# Designing a nanobody against a CdiI immunity protein domain

The target was a CdiI immunity protein domain-containing protein from the Rhizobium/Agrobacterium group, and the binder was a 119-residue nanobody.

Target sequence: MPEMDFNTWKNLPPVEDIAYRLRFATALAQSQDWNDYTARFIAANDDDGQMIKAARELFGDLETEERPILAAMLHAADFSGIADELSENMTWWRFSRIGGENATAVALAILRQRR

Starting nanobody: QVQLQESGGGLVQAGGSLRLSCAASGYAVSTIPMGWYRQAPGKEREFVAAIFVNGRTGYADSVKGRFTISRDNAKNTVYLQMNSLKPEDTAVYYCAAEVFEGGRAGEYWGQGTQVTVSS

Co-folded model of the target and the binder:
């Protein structure tokens, strides 16, 4: 069920932690599915690109195992180009270095089964 | 729309304990992420602890194992239990609430409560 995958994903600790640092944790908690998450992320970015600006700044501050999670969250919000840019052609290397909840957070966001 | 009032700060000796309270109005504390931050003189405000809508908690490495964030939904209050206090914990502690309305993130902050840990 796509809704179950989204609900599992949004409650993963690394996803919640990154959303909180982006000041997007309330919006994430309110989101009902992948489309709603995307719509809220786009709306929060609408004025002057403030969500993307915040994501770029945060990426530099994140630990190695956290960076692919933020990139995957951007991809899930329809910002795959930004996710690719921030990953600096090291996407598969970064994925090879994560496990557990971090790997689950990335995998579900990449799949983001939409309705 | 959210009003936050911190209390419980004071002077305490190293190794001691304090419990901070943050009484909230305007939103139920169970429906928004709530957090504690601190700012020492001449330093930037830094994250201390958060409690998420689903009840999960998170902590800065410097306080993990010594501080505990919790909430009491009936009193609409968030707490920070601070044990094994150190002089470097001296700071003004702020309660924060994050909301999302009209497609925009918003932050509300209390006025702060001073914690001073003497050596």
């Amino acid at each position: 069920m796509p809704e179950m995958d989204f609900n599992t994903w949004k409650n993963l600790p690394p996803v919640e932690d990154i959303a909180y640092r982006l000041r997007f944790a309330t919006a994430l908690a309110q989101s009902q599915d992948w489309n709603d998450y995307t719509a809220r992320f786009i709306a929060a970015n609408d004025d002057d690109g403030q969500m993307i600006k915040a994501a770029r700044e945060l990426f530099g501050d994140l630990e190695t195992e956290e960076r692919p999670i933020l990139a995957a969250m951007l991809h899930a919000a329809d910002f795959s180009g930004i996710a690719d840019e921030l990953s600096e052609n090291m996407t598969w290397w970064r994925f090879s270095r994560i496990g557990g909840e971090n790997a689950t957070a990335v995998a579900l966001a990449i799949l983001r089964q939409r309705r | 729309q959210v009003q936050l009032q911190e209390s419980g700060g004071g002077l305490v000796q190293a190794g001691g304990s304090l419990r901070l309270s943050c009484a909230a109005s305007g939103y139920a504390v169970s429906t928004i992420p709530m957090g504690w931050y601190r700012q020492a003189p001449g330093k930037e405000r830094e994250f201390v602890a958060a409690i998420f809508v689903n009840g999960r908690t998170g902590y800065a490495d410097s306080v993990k194992g010594r501080f505990t964030i919790s909430r009491d939904n009936a009193k609409n209050t968030v707490y920070l239990q601070m044990n094994s206090l150190k002089p470097e914990d001296t700071a003004v502690y702020y309660c924060a609430a994050e909301v999302f309305e009209g497609g925009r993130a918003g932050e509300y902050w209390g006025q702060g409560t001073q914690v001073t840990v003497s050596s």

The site was largely helical. Target Tyr20 lay against nanobody Pro33 in CDR1, Ala50 and Phe52 in CDR2, and Tyr37 and Phe47 in the framework. CDR2 also met the target's acidic Glu16 and Asp17, while CDR3 ran along target Arg23 to Ala27 and reached Arg40, Ala44 and Asp47. Numbering is sequential along each chain and follows no antibody scheme.

All structures and outcomes here were predicted by computer, and real binding may differ. Each variant was made from and compared with the baseline, the best design so far, initially the starting nanobody.

1. Arg56→Lys changed a CDR2 arginine that formed salt bridges with target Glu16 and Asp17, rested on Pro13 and hydrogen-bonded to its backbone. The call for this edit: predicted binding was sharply down. The variant could not be placed reliably on the target. Lysine kept the charge, so arginine's reach and branched, hydrogen-bonding tip probably mattered.

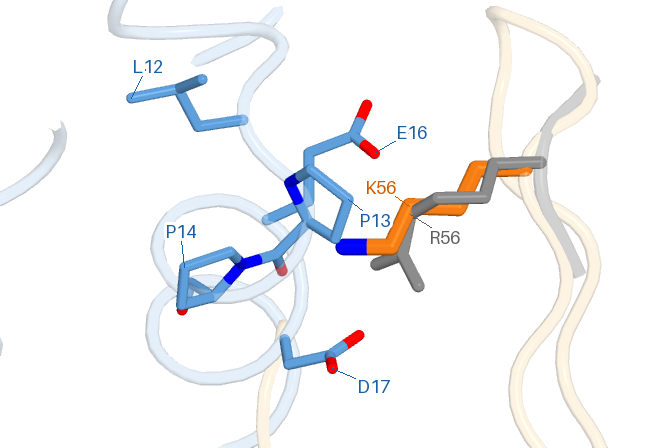
Arg56→Lys, laid onto the earlier design's pose, with the old side chain gray, the new one orange and target residues including Pro13, Glu16 and Asp17 blue. The close-ups each come from a single predicted structure, whose polar contacts are dashed; the text follows the consensus of the predictions, so the two can differ.

2. Ala105→Glu replaced a CDR3 alanine that only grazed target Arg23. The edit amounted to a large downgrade to predicted binding. No dependable binding arrangement emerged, so contacts could not explain the loss. One possibility was that a carboxylate was costly to bury here, despite the nearby arginine.

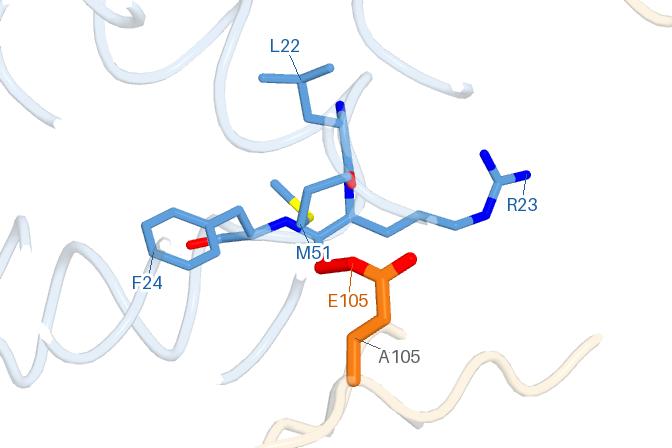
Ala105→Glu with target Leu22, Arg23, Phe24 and Met51.

3. Glu98→Asn shortened and neutralized a CDR3 residue that lay against target Arg23 and Ala25 and hydrogen-bonded to Ala25 and Thr26. The short version: likely no change in modelled binding. Asn98 bonded to the target backbone at Phe24 and Ala25 and touched Tyr20. Contacts shifted elsewhere too: nanobody Gly35 gained a hydrogen bond to target Tyr20, while nanobody Tyr37 lost its own. Gains and losses may have cancelled, and the baseline stood.

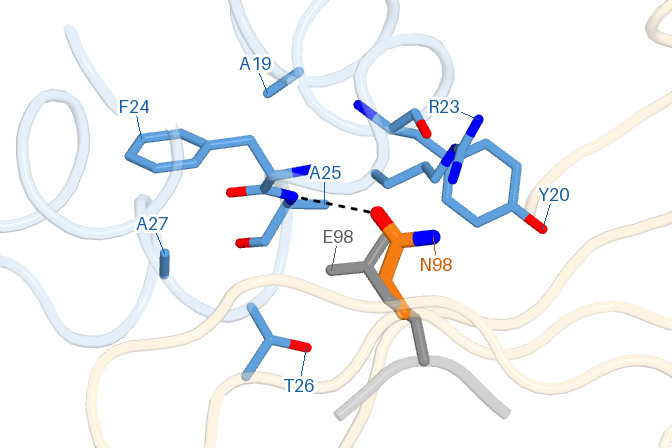
Glu98→Asn with target Tyr20 and Arg23 through Ala27.

4. Arg104→Asn removed the CDR3 charge that paired with target Asp47. The edit was predicted to weaken binding greatly. The variant's position on the target was uncertain, but a short, neutral amide could not form that salt bridge, which plausibly contributed.

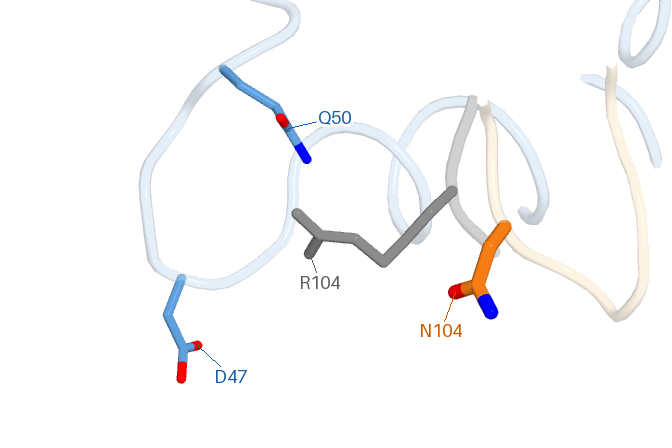
Arg104→Asn with target Asp47 and Gln50.

5. Ala105→Val put a branched, nonpolar side chain where alanine had brushed target Arg23. In this variant, the nanobody's predicted hold on the target was much stronger. Val105 settled against Arg23, and nanobody Glu98 gained contact with target Phe24. Valine probably filled spare room without the burial cost that glutamate may have paid. This variant became the baseline.

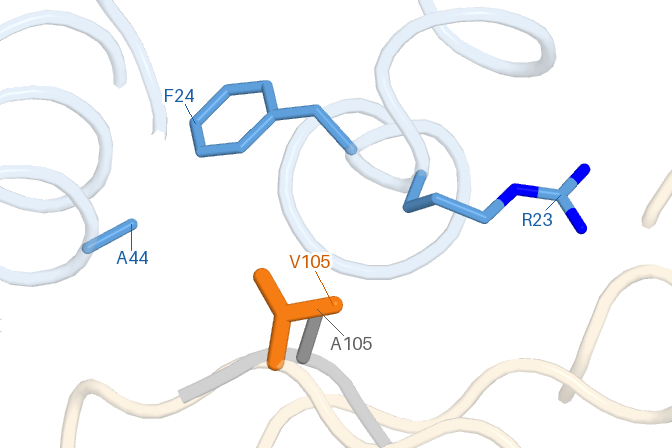
Ala105→Val with target Arg23, Phe24 and Ala44.

6. Gly58→Lys added a long, basic side chain at a CDR2 position with no consistent target contact. Here the call was that predicted binding was up. Lys58 lay against target Asp17 and formed a salt bridge with it, suggesting that the acidic patch had room for another positive partner beside nanobody Arg56. The edit joined Val105 in the baseline.

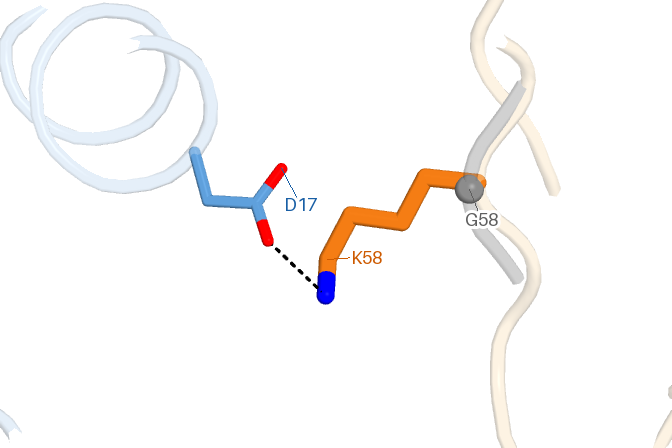
Gly58→Lys with target Asp17.

7. Glu98→Gln removed the charge but kept the length of the CDR3 residue that contacted target Arg23 through Thr26. The edit counted as an upgrade to predicted binding. Gln98 hydrogen-bonded to the target backbone at Tyr20 and Ala25, and its own backbone still bonded to Thr26. Nanobody Val105 now reached target Met51, although nanobody Tyr37 lost its bond to target Arg23. An amide can donate a hydrogen bond to a backbone carbonyl, which a carboxylate cannot. Since asparagine had brought no gain on an earlier baseline, length probably mattered too. Gln98 was carried forward.

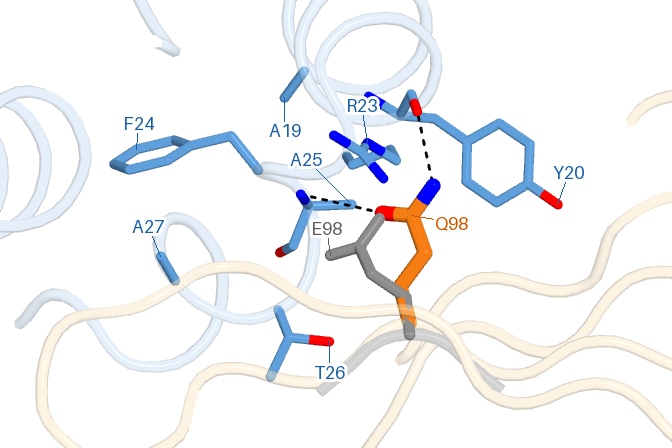
Glu98→Gln with target Tyr20, Arg23, Ala25 and Thr26.

8. Ile32→Leu moved the branch point of a CDR1 side chain that scarcely reached target Thr26. In short, the prediction was for no real change in binding. Leucine made the same marginal contact, presumably too slight for its shape to count, and Ile32 stayed.

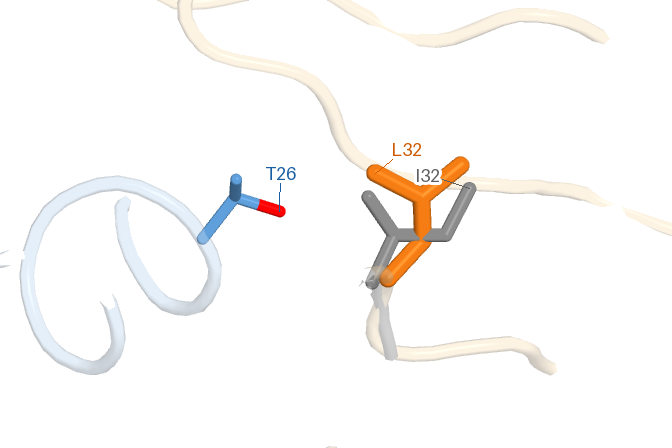
Ile32→Leu with target Thr26.

9. Arg56→Thr put a small polar residue in place of the arginine that engaged target Pro13, Glu16 and Asp17. The edit weakened predicted binding. Thr56 hydrogen-bonded to Glu16, and nanobody Phe52 picked up contact with Asp17. These apparently did not repay the loss of arginine's salt bridges and its grip on Pro13.

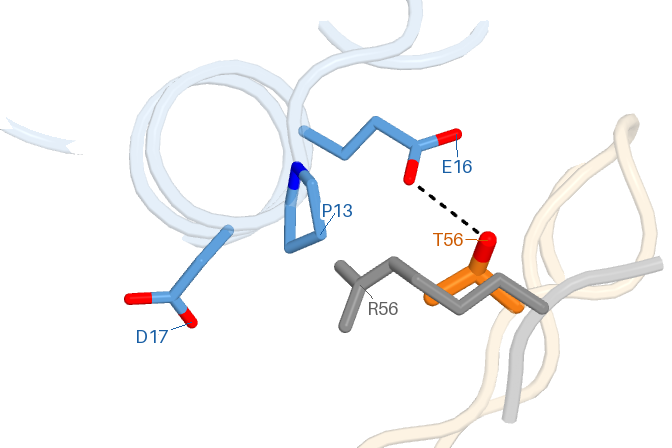
Arg56→Thr with target Pro13, Glu16 and Asp17.

10. Phe100→Asn replaced a CDR3 ring that rested on target Thr26, Ala27 and Arg40. In this variant, the modelled hold on the target was weaker. Asn100 retained only the Thr26 contact. The backbone hydrogen bond between nanobody Gly103 and target Ala44 also disappeared, as did the packing of nanobody Tyr37 and Val105 against target Tyr20 and Met51, respectively. The ring may have both covered the surface and steadied CDR3.

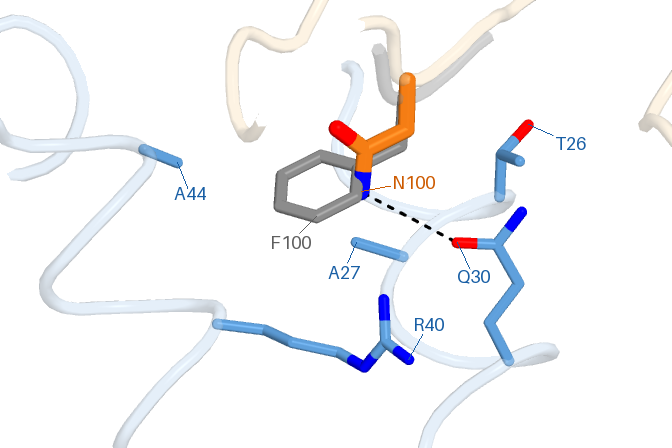
Phe100→Asn with target Thr26, Ala27, Arg40 and Ala44.

11. Phe100→Met exchanged the same ring, spanning target Thr26, Ala27 and Arg40, for a flexible hydrophobic chain. The call: computed binding was far down. Met100 packed only against Ala27, nanobody Gln98 lost its bond to target Ala25, and nanobody Tyr37 no longer packed against target Tyr20. Hydrophobicity alone seemed insufficient, though the contacts did not explain why the drop exceeded asparagine's.

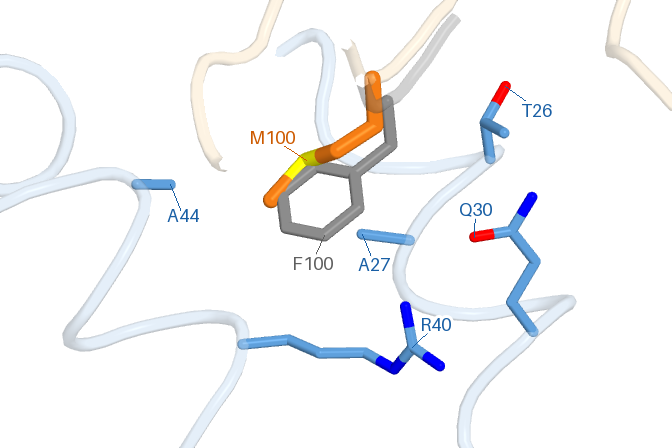
Phe100→Met with target Thr26, Ala27, Gln30 and Arg40.

12. Phe100→Trp enlarged the aromatic group lying on target Thr26, Ala27 and Arg40. This was best read as a neutral edit for predicted binding. Trp100 kept those contacts and reached target Ala44, but nanobody Gly103 lost its backbone bond to that residue. The changes may have offset each other, and Phe100 remained.

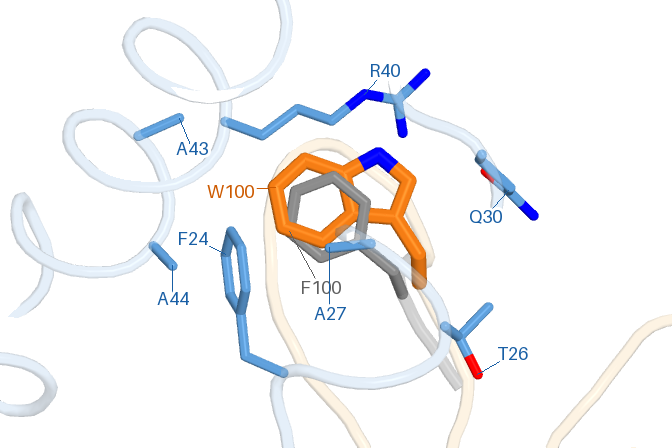
Phe100→Trp with target Thr26, Ala27, Arg40 and Ala44.

13. Phe52→Asn substituted a small amide for the CDR2 ring that sat against target Glu16 and Tyr20. The short version of the prediction: likely much worse binding. Asn52 only skimmed Glu16, nanobody Tyr37 lost its packing against Tyr20, and nanobody Asn54 lost its hydrogen bond to target Asn11. The ring probably helped enclose Tyr20 and keep the surrounding contacts aligned.

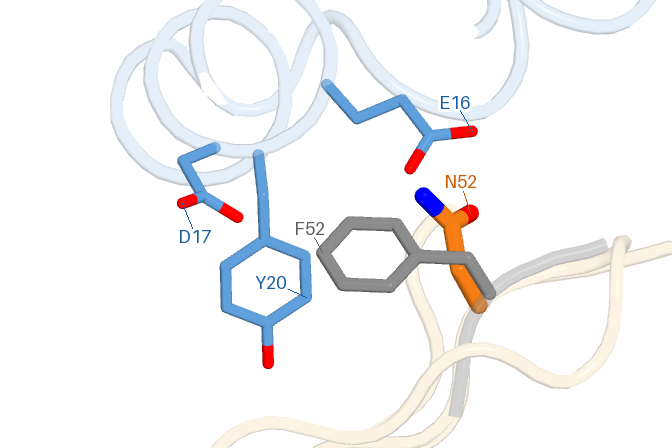
Phe52→Asn with target Glu16, Asp17 and Tyr20.

14. Phe100→Tyr added a hydroxyl to the ring that contacted target Thr26, Ala27 and Arg40. The edit had essentially no effect on predicted binding. Tyr100 preserved the packing and hydrogen-bonded to the Arg40 backbone, perhaps merely replacing a bond the hydroxyl would have made with water. The baseline was kept.

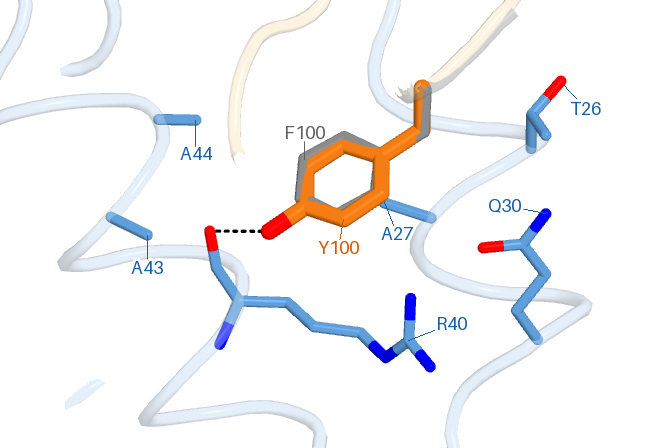
Phe100→Tyr with target Thr26, Ala27 and Arg40.

15. Ile32→Val trimmed the CDR1 side chain at the edge of target Thr26. In this variant, the expected hold on the target was about the same. Val32 made firmer contact with Thr26, apparently too minor a difference to matter, and was not adopted.

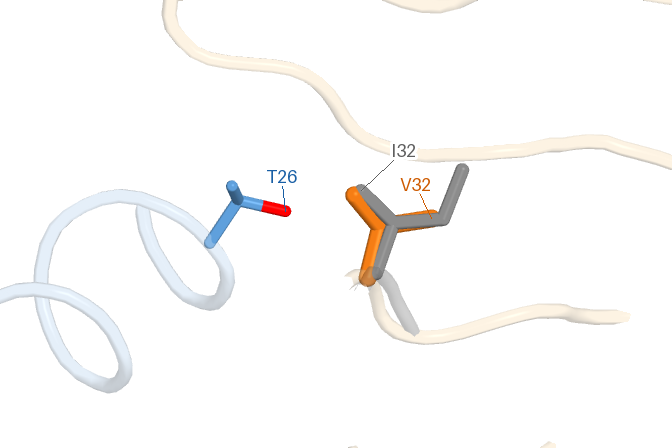
Ile32→Val with target Thr26.

16. Ile32→Met placed a longer, unbranched chain where isoleucine grazed target Thr26. The call here: predicted binding was flat. Methionine also hardly met Thr26, suggesting that this position tolerated varied nonpolar shapes. Ile32 was retained.

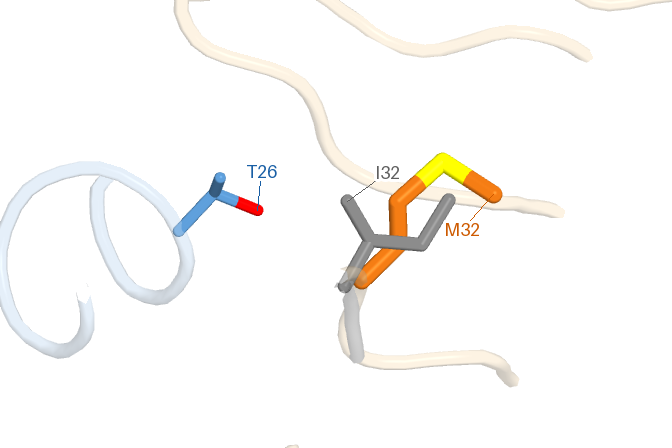
Ile32→Met with target Thr26.

17. Arg56→Tyr introduced an aromatic ring where arginine touched target Pro13 and paired with Glu16 and Asp17. The edit represented a downgrade to modelled binding. Tyr56 lay against the same residues and hydrogen-bonded to Asp17, but lacked the salt bridges and the bond to the Pro13 backbone. Covering the patch seemed a poor substitute for those polar interactions.

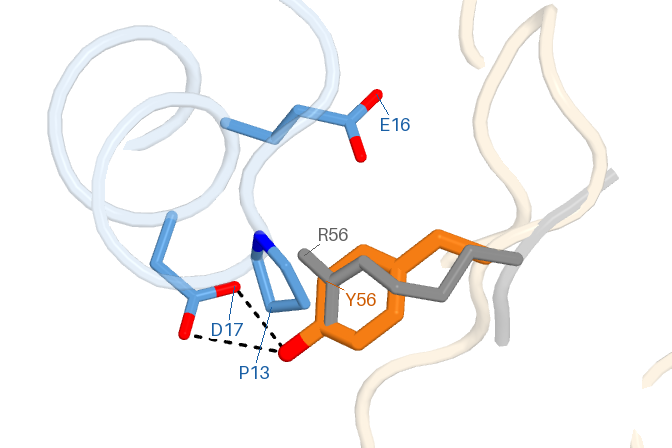
Arg56→Tyr with target Pro13, Glu16 and Asp17.

18. Glu107→Leu replaced a CDR3 glutamate that still leaned on target Arg23, though without the salt bridge of the starting design. In brief: likely no change in predicted binding. Leu107 also rested on Arg23, while nanobody Tyr37 lost its packing against target Tyr20. The charge appeared dispensable in this setting, and the baseline stood.

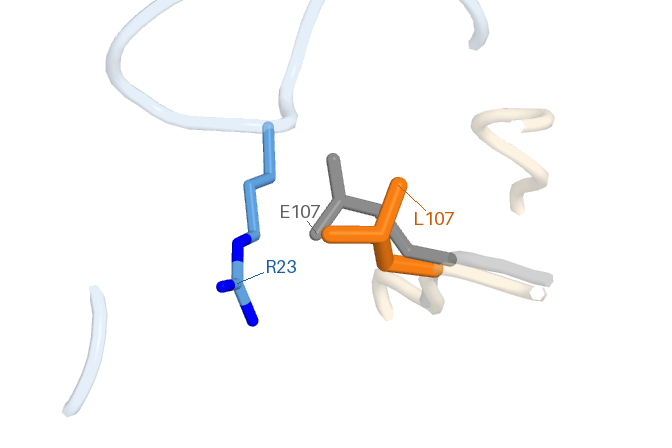
Glu107→Leu with target Arg23.

The best design was Ala105→Val + Gly58→Lys + Glu98→Gln, from variant 7. Its predicted binding was far better than that of the starting nanobody, and its interface was modelled with confidence.

Final nanobody: QVQLQESGGGLVQAGGSLRLSCAASGYAVSTIPMGWYRQAPGKEREFVAAIFVNGRTKYADSVKGRFTISRDNAKNTVYLQMNSLKPEDTAVYYCAAQVFEGGRVGEYWGQGTQVTVSS

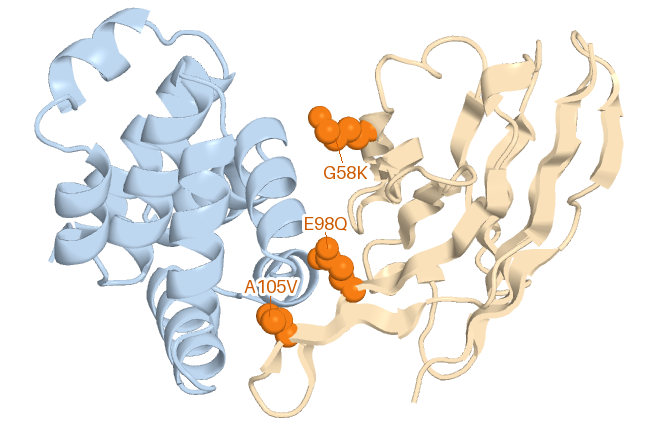
The final complex, with the target pale blue, the nanobody pale orange and its Lys58, Gln98 and Val105 side chains as orange spheres.

Overall, the predictions favored a binder that surrounded target Tyr20 with aromatic and nonpolar side chains. Nanobody Phe52 appeared central to this, while Pro33, Tyr37, Phe47 and Ala50 shared the contact but were never varied. At the target's acidic patch of Glu16 and Asp17, they favored positive charge: lysine at nanobody position 58 and, specifically, arginine at 56.

In CDR3, they favored glutamine at 98 to bond with the target backbone, an aromatic ring at 100 over target Thr26, Ala27 and Arg40, and a compact hydrophobic residue, valine, at 105 against target Arg23, Phe24 and Met51. Nanobody Arg104 was worth keeping on the evidence of the starting design, although its salt bridge was absent from the final interface. Positions 32 and 107 tolerated the nonpolar replacements tried. The choices to avoid, by these predictions, were lysine, threonine or tyrosine at 56, asparagine at 52 or 104, a nonaromatic residue at 100 and an acidic one at 105.